Substitutions in a minibinder against a Corynebacterium DnaB-like protein

The surface covered by this binder is made of helices and loops, with small nonpolar side chains lying among polar and charged ones. It belongs to a DNA helicase DnaB-like N-terminal domain-containing protein from Corynebacterium.

Target sequence: MEPPSPTSSSPPGLNKPAGKDNHPRHQGATMSHETPHIADRADNDPREDPEALLIAALLWNRDTTQAVNLTQTLTPADFYSTDYAAIFATISQQLKSGRPYDPASVRTALHAEGDQSGILTDNIDGLITMLTNLEHIPPKITDYAEAVASNSYRRQYRHMVERLNRQAHTAPEKDLYPLLVKEGKKQRRIKDRYYRNHKDTPQE

Starting design, a helical minibinder of 70 residues: MSSEDSKYSDEERQEVFREAMRYLTRNYGSSEENSSDPEAQRTANLAWALYDGDGDDDDVAEVLEWLDSQ

The two are predicted to dock like this:
Amino acid sequence: MEPPSPTSSSPPGLNKPAGKDNHPRHQGATMSHETPHIADRADNDPREDPEALLIAALLWNRDTTQAVNLTQTLTPADFYSTDYAAIFATISQQLKSGRPYDPASVRTALHAEGDQSGILTDNIDGLITMLTNLEHIPPKITDYAEAVASNSYRRQYRHMVERLNRQAHTAPEKDLYPLLVKEGKKQRRIKDRYYRNHKDTPQE
Amino acid sequence: MSSEDSKYSDEERQEVFREAMRYLTRNYGSSEENSSDPEAQRTANLAWALYDGDGDDDDVAEVLEWLDSQ
Repeated sequence: MEPPSPTSSSPPGLNKPAGKDNHPRHQGATMSHETPHIADRADNDPREDPEALLIAALLWNRDTTQAVNLTQTLTPADFYSTDYAAIFATISQQLKSGRPYDPASVRTALHAEGDQSGILTDNIDGLITMLTNLEHIPPKITDYAEAVASNSYRRQYRHMVERLNRQAHTAPEKDLYPLLVKEGKKQRRIKDRYYRNHKDTPQE
Repeated sequence: MSSEDSKYSDEERQEVFREAMRYLTRNYGSSEENSSDPEAQRTANLAWALYDGDGDDDDVAEVLEWLDSQ
């Protein structure tokens, strides 16, 4: 299985020749994100960011069985950071292919993807260097993974709540229960991945 | 596989992922996009789900709608 690092997806189907409904709506609607809330920026310090710590621990990890288990349990979608998601996706591909996932090998794989890697090409080397030098506690790799999964679970739950609120306002009455069921199934899949991470924790 | 009943092929889903990532990377940078704009964060999560093969047609439509609104 060789996803995906994006092979030139050329797509025609995504931009049907729809005509010309321009939809410019940008005036005055969202001017407040110039000053993001301070708590929302707290994860910018990689020394305290479980996503960065998990990636650093994976890059230096020598227990390939553990790395495979973690990359089968978490997905890139569990990451808050687009950059760390891209690096995690590359580590996962290396593991699936039986290839090395040390910092130099991941750096090379990211550059081979070019501007389709999910990371600005000029930022790849600096990011890998920072993660290679990031102090972490190797035995805590599962604690880092649990934090990433827990944050992802809550974030995806908030997104579900936003969709449900929109559906409550706009969906036909006959569709409300089927939509709730559909959302519940999506959340069940997320929870089941999260519980697989936690099943590695002794609870007996 | 649910993607076989989808109106989007695997390649079309990957193209939506790449379009979203290109836009998000250009306009939000790496680590700040998720913390300062909840809709951009959500779109990034959905795009990575499309990359992973987990997203459904509604997820594709949501990413495309977000891109169109930009």

All structures and outcomes here are computed predictions, not laboratory measurements. Each variant is made from the running best, initially the starting design, and compared with it. Substitutions are always in the binder.

What does Asp52→Ser, in the binder's third helix, do?

Result: Predicted affinity is much higher, and this variant becomes the running best. Aspartate hydrogen-bonds to target Thr75 and rests against Thr75 and Pro76, while serine keeps only the packing with Thr75. The binder shifts, and its Asn34 gains a hydrogen bond to target Thr82. A smaller, uncharged residue may let the helix settle more favorably.

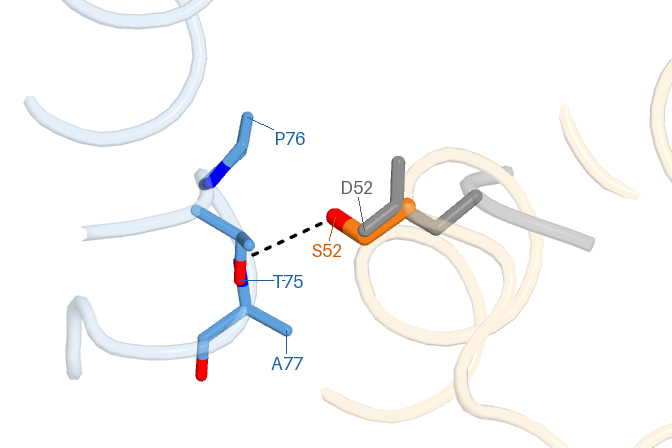
Asp52→Ser, with the old side chain in gray, the new one in orange and target Thr75, Pro76 and Ala77 in blue. Here and below, any dashes link polar atoms that lie close in one sampled model; the discussion ignores those that don't recur across predictions.

How does Glu32→Val/Asp56→Gln/Asp58→Trp fare, spanning the second helix, a loop and the fourth helix?

Result: There is a large predicted loss. The two aspartates give up salt bridges to target Lys186 and Lys182, respectively, and their replacements merely lie against those lysines. Val32 grazes target Thr82, where glutamate had no steady partner, and binder Asn34 loses its hydrogen bond as the pose changes. Lost charge pairing is a plausible cause, though no substitution is isolated.

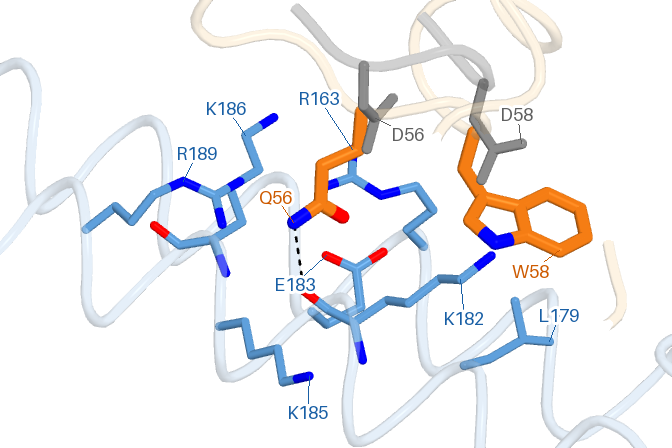
Asp56→Gln/Asp58→Trp, with target residues including Lys182 and Lys186.

What follows from Gln41→Met/Tyr51→Phe/Ser52→Glu, all in the third helix?

Result: Predicted binding is far weaker. The variant cannot be placed reliably, so its contacts are unknown. It lacks the groups through which Gln41 hydrogen-bonds to the backbone of target Tyr80, and Tyr51 to target Gln93, and it returns an acid to the position beside target Thr75. Any of these could contribute.

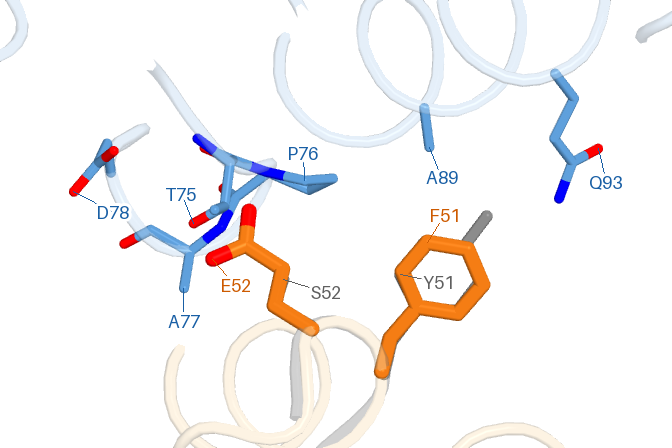
Tyr51→Phe/Ser52→Glu, overlaid on the earlier pose near target Thr75, Pro76, Ala89 and Gln93.

Where does Trp48→Val, in the middle of the third helix, rank?

Result: It scores far below the running best. Tryptophan spreads across target Pro76, Ala85, Ala86 and Ala89, whose small nonpolar side chains leave room for a broad ring. Valine is probably too short to cover them, and no dependable pose emerges.

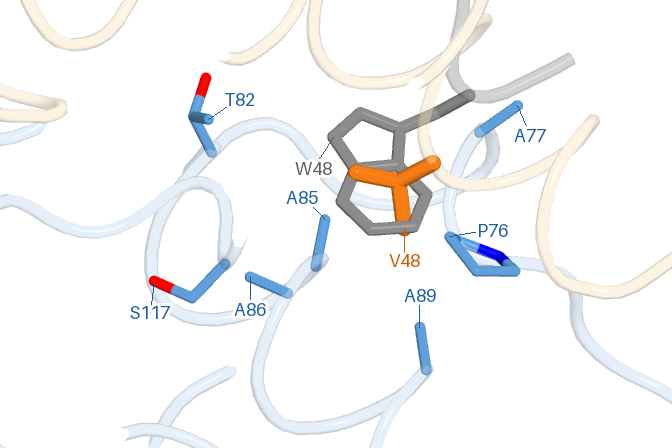
Trp48→Val, with target Pro76, Ala85, Ala86 and Ala89.

What is the effect of Met1→Tyr, at the binder's amino terminus?

Result: Predicted affinity is about the same, so methionine stays. It has no consistent contact, whereas tyrosine leans on target Lys182, and binder Arg22 also meets target Gln116. Extra contacts need not improve a design, perhaps especially at a flexible chain end.

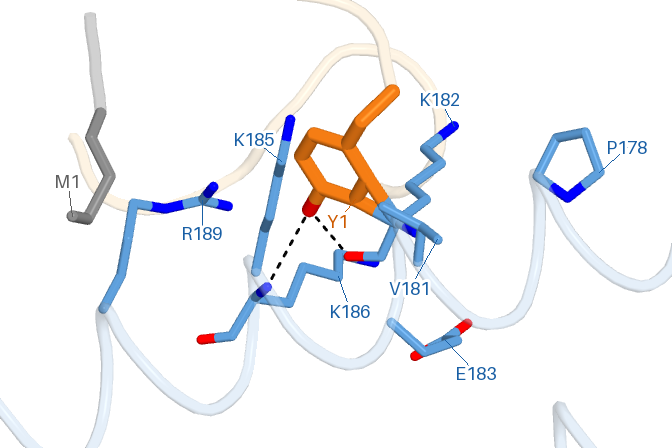
Met1→Tyr near target Lys182 and its neighbors, with the old binder overlaid on the new pose.

What happens with Gln41→Leu, in the third helix?

Result: The modelled interaction gets weaker. Leucine still packs against target Tyr80 but cannot hydrogen-bond to its backbone, and the binder moves. The position seems to need glutamine's amide as well as its bulk, consistent with the earlier variant containing methionine.

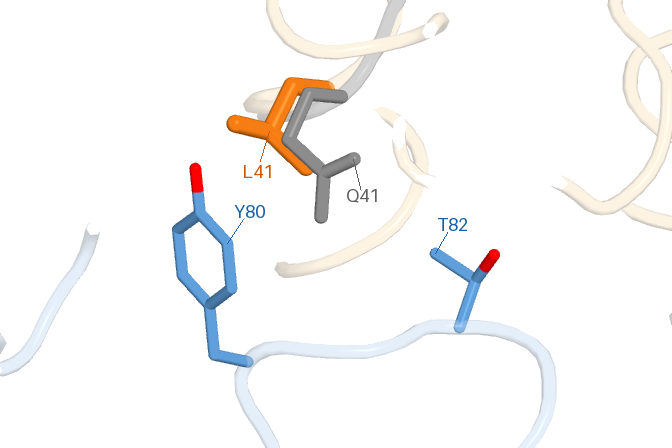
Gln41→Leu, with target Tyr80 and Thr82.

How does Gly29→Ser/Ser31→Tyr/Asn34→Ile, in and just before the second helix, compare?

Result: It brings a predicted gain, and all three substitutions are carried forward. The old residues make hydrogen bonds: the Gly29 backbone to target Asn123, Ser31 to target Ser81 and the Thr82 backbone, and Asn34 to target Thr82. In the shifted pose, Ser29 brushes target Leu120, Thr121 and Asp122, Tyr31 lies on target Tyr80 and Ser81, and Ile34 meets target Leu120. Nonpolar packing may outweigh the lost bonds, but this variant cannot assign the credit.

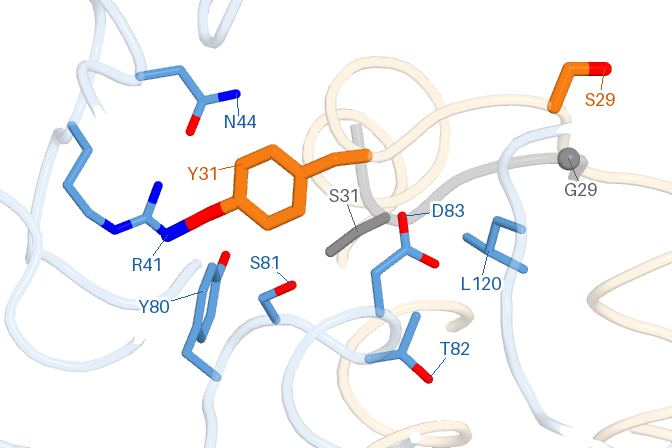
Gly29→Ser/Ser31→Tyr, with target Tyr80, Ser81, Thr82 and Leu120.

What does Leu24→Asp do in the first helix?

Result: Predicted affinity is lower. Either side chain only skims target Leu120. The binder repositions, gaining contacts with target Thr82, Asp115 and Gln116 but separating its Ile34 from Leu120. A charge may be unwelcome beside that leucine, or may disturb the binder's own packing.

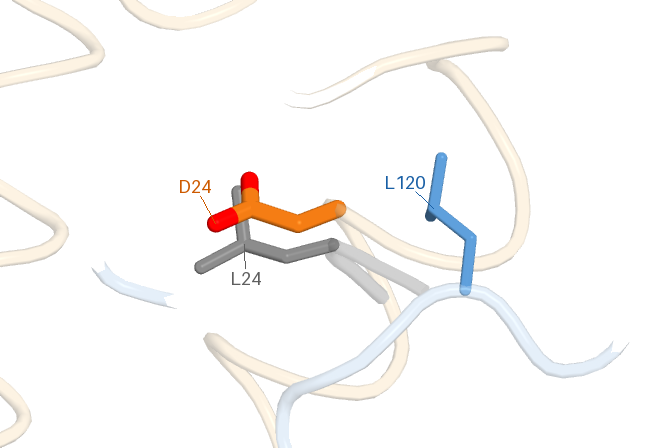
Leu24→Asp, with target Leu120.

How does the design respond to Trp48→Glu?

Result: The modelled interaction gets much weaker. In the running best, tryptophan covers the target's proline and alanine patch and hydrogen-bonds to target Thr82. With glutamate, the binder has no trustworthy placement. A carboxylate is presumably a poor match for so nonpolar a surface.

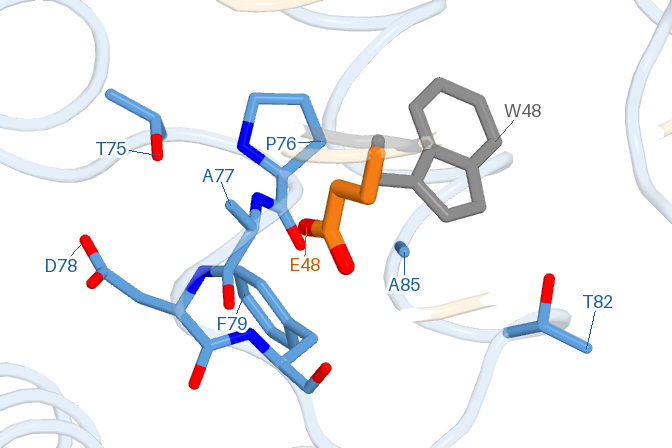
Trp48→Glu, overlaid on the earlier pose near target Pro76, Ala77, Thr82 and Ala85.

What comes of Pro38→Leu/Asn45→Ile/Tyr51→Trp, along the third helix?

Result: This variant scores below the running best. Leu38 makes a glancing contact with target Tyr80, where proline had no steady one. Ile45 packs against Tyr80 but lacks asparagine's hydrogen bonds to the target backbone at Phe79 and Tyr80. Trp51 still covers target Pro76 and Ala89, but touches Gln93 without tyrosine's hydrogen bond. As the pose moves, binder Tyr31 reaches target Asp83 and binder Ile34 leaves target Leu120. The missing hydrogen bonds may matter, though the effects are entangled.

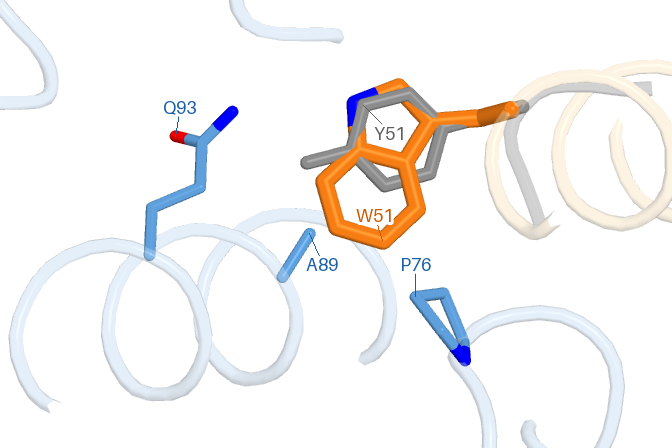
Tyr51→Trp, with target Pro76, Ala89 and Gln93.

Where does Trp48→Ala rank?

Result: The predicted loss is large. Of the patch that tryptophan covers, alanine reaches only target Pro76. The binder shifts and makes new contacts through Ala44, Ala49 and Ser52, but its Tyr51 loses target Pro76 and Gln93, and its Ser52 leaves target Thr75. Together with valine and glutamate, alanine suggests that the large ring anchors the whole helix.

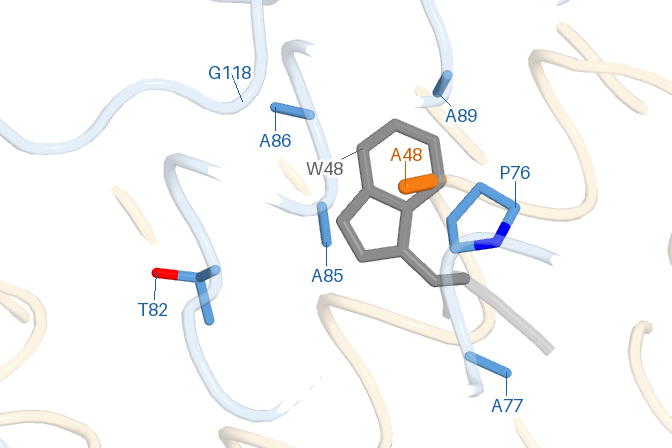
Trp48→Ala, with target Pro76, Ala77, Ala85, Ala86 and Ala89.

What does Asn45→Ile do on its own?

Result: Predicted binding is weaker. Again, hydrogen bonds to the backbone of target Phe79 and Tyr80 give way to packing against Tyr80, and the shifted binder's Ile34 parts from target Leu120. This substitution alone is enough for a loss, probably because isoleucine offers that backbone no polar partner.

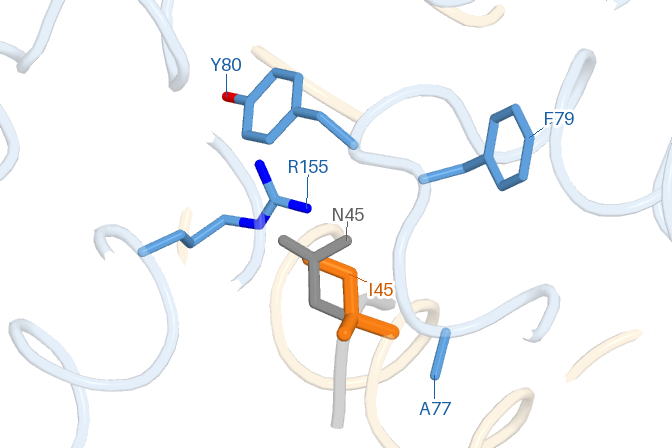
Asn45→Ile, with target Ala77, Phe79, Tyr80 and Arg155.

What about Tyr31→Ser, which returns this second-helix position to its starting residue?

Result: The modelled interaction gets stronger, making this the running best. Serine trades the ring's packing against target Tyr80 and Ser81 for a hydrogen bond to target Asp83. Binder Arg42 now rests on target His159, and binder Asp54 hydrogen-bonds to target Thr75. A small hydroxyl side chain appears to suit this polar spot, so the earlier three-part gain likely came from Ser29, Ile34 or both.

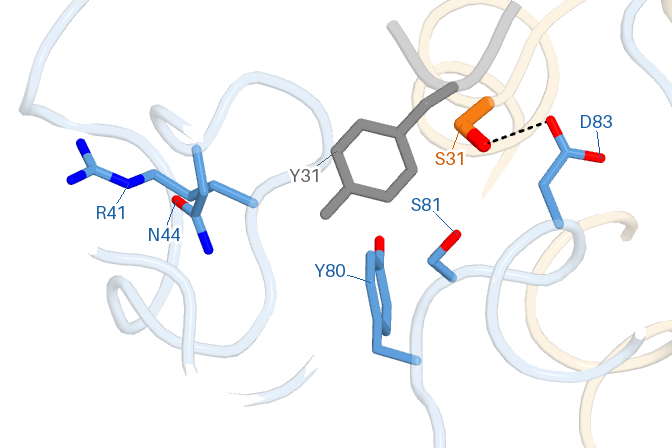
Tyr31→Ser, with target Tyr80, Ser81 and Asp83.

How does Ile34→Leu, in the same helix, compare?

Result: Predicted binding is essentially unchanged, and isoleucine is kept. Both residues lie against target Leu120, and leucine also reaches target Thr82. The contact seems to tolerate either nonpolar shape.

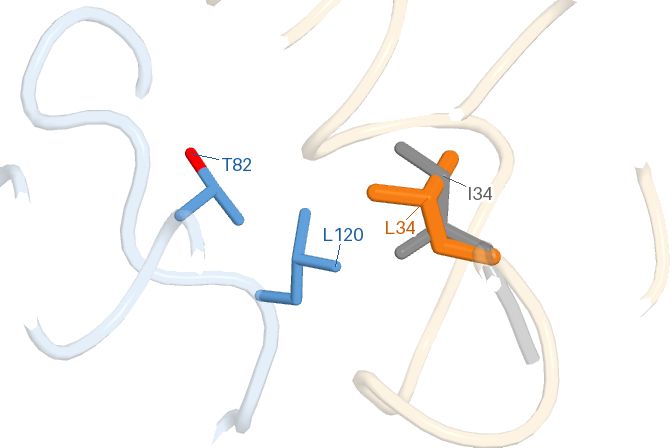
Ile34→Leu, with target Thr82 and Leu120.

What is the effect of Ser52→Arg?

Result: Predicted affinity is lower. Serine sits against target Thr75, whereas arginine ends up near the like charge of target Lys96. The binder moves, and its Asp54 loses the bond to Thr75, although its Ser31 gains one to target Ser81. Repulsion and bulk may both contribute. Since serine also outranks aspartate, small and neutral looks preferable here.

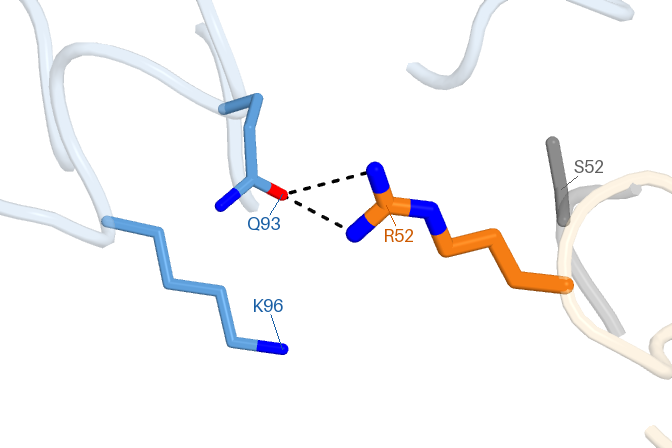
Ser52→Arg near target Gln93 and Lys96, with the old binder overlaid on the new pose.

What happens with Asn45→Asp?

Result: There is a predicted loss. Aspartate drops the bonds to the target's Phe79 and Tyr80 backbone and only grazes target His159. Binder Gln41, Arg42 and Asp54 also lose contacts, which new ones from Ser31 and Asp56 do not offset. Aspartate has nearly asparagine's shape but, like isoleucine, lacks a side-chain hydrogen-bond donor, which points to the amide as the useful feature.

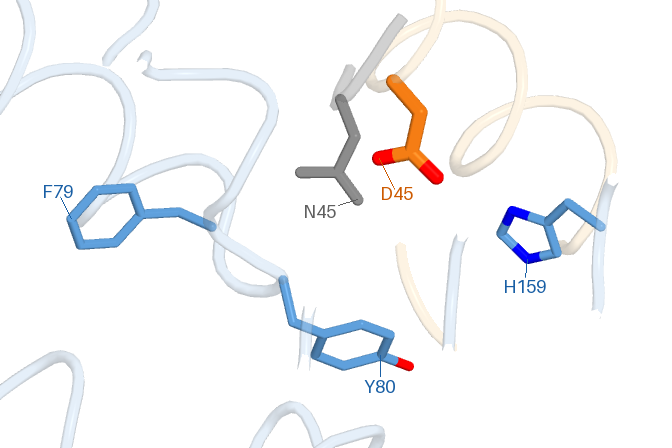
Asn45→Asp, with target Phe79, Tyr80 and His159.

How does Asp59→Lys, in the fourth helix, fare?

Result: It scores below the running best. Aspartate forms a salt bridge with target Lys186, while lysine finds no lasting partner. Binder Asp58 picks up a bridge to Lys186, but this basic surface apparently still favors an acid at position 59.

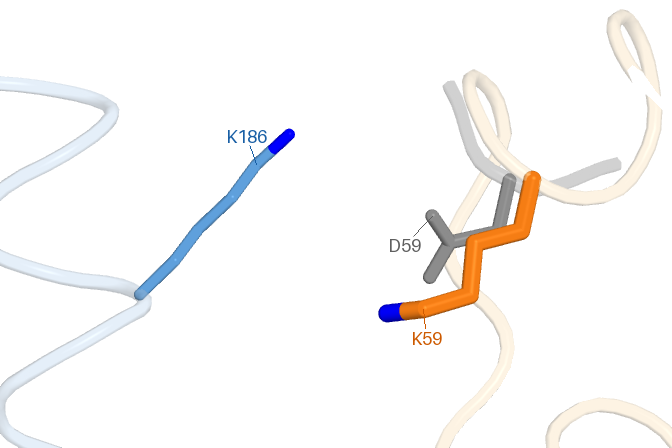
Asp59→Lys, with target Lys186.

The best design overall carries Gly29→Ser/Asn34→Ile/Asp52→Ser. Its interface is modelled with confidence, and its predicted binding is far stronger than that of the starting design.

Final sequence: MSSEDSKYSDEERQEVFREAMRYLTRNYSSSEEISSDPEAQRTANLAWALYSGDGDDDDVAEVLEWLDSQ

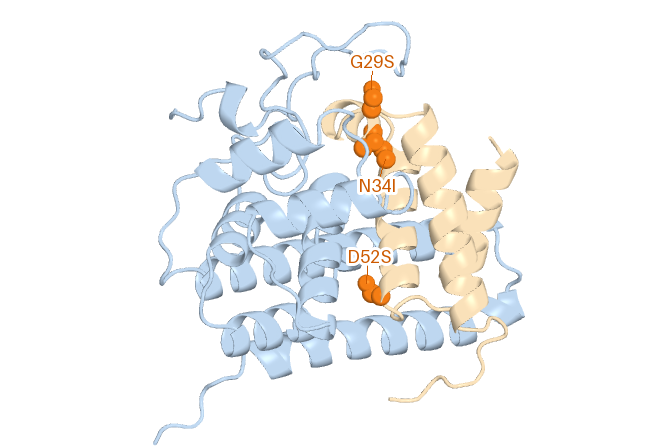
The final complex, with the target in pale blue, the binder in pale orange and the side chains that differ from the start as orange spheres.

The predictions favor an interface built on the binder's third helix. Trp48 supplies a broad ring for the target's proline and alanine patch, while Gln41 and Asn45 offer amides to the target backbone around Tyr80. Position 52 does best with a small, neutral serine. Tyr51 bonds to target Gln93, though its contribution is never tested alone.

Around that core, the predictions favor serine at binder position 31, isoleucine or leucine at 34 against target Leu120, and acids at 56, 58 and 59 facing target Lys182 and Lys186, with the clearest evidence for 59. They argue against shrinking Trp48, replacing either amide, putting a charge at 52 or an aspartate at 24, and giving up salt bridges for packing.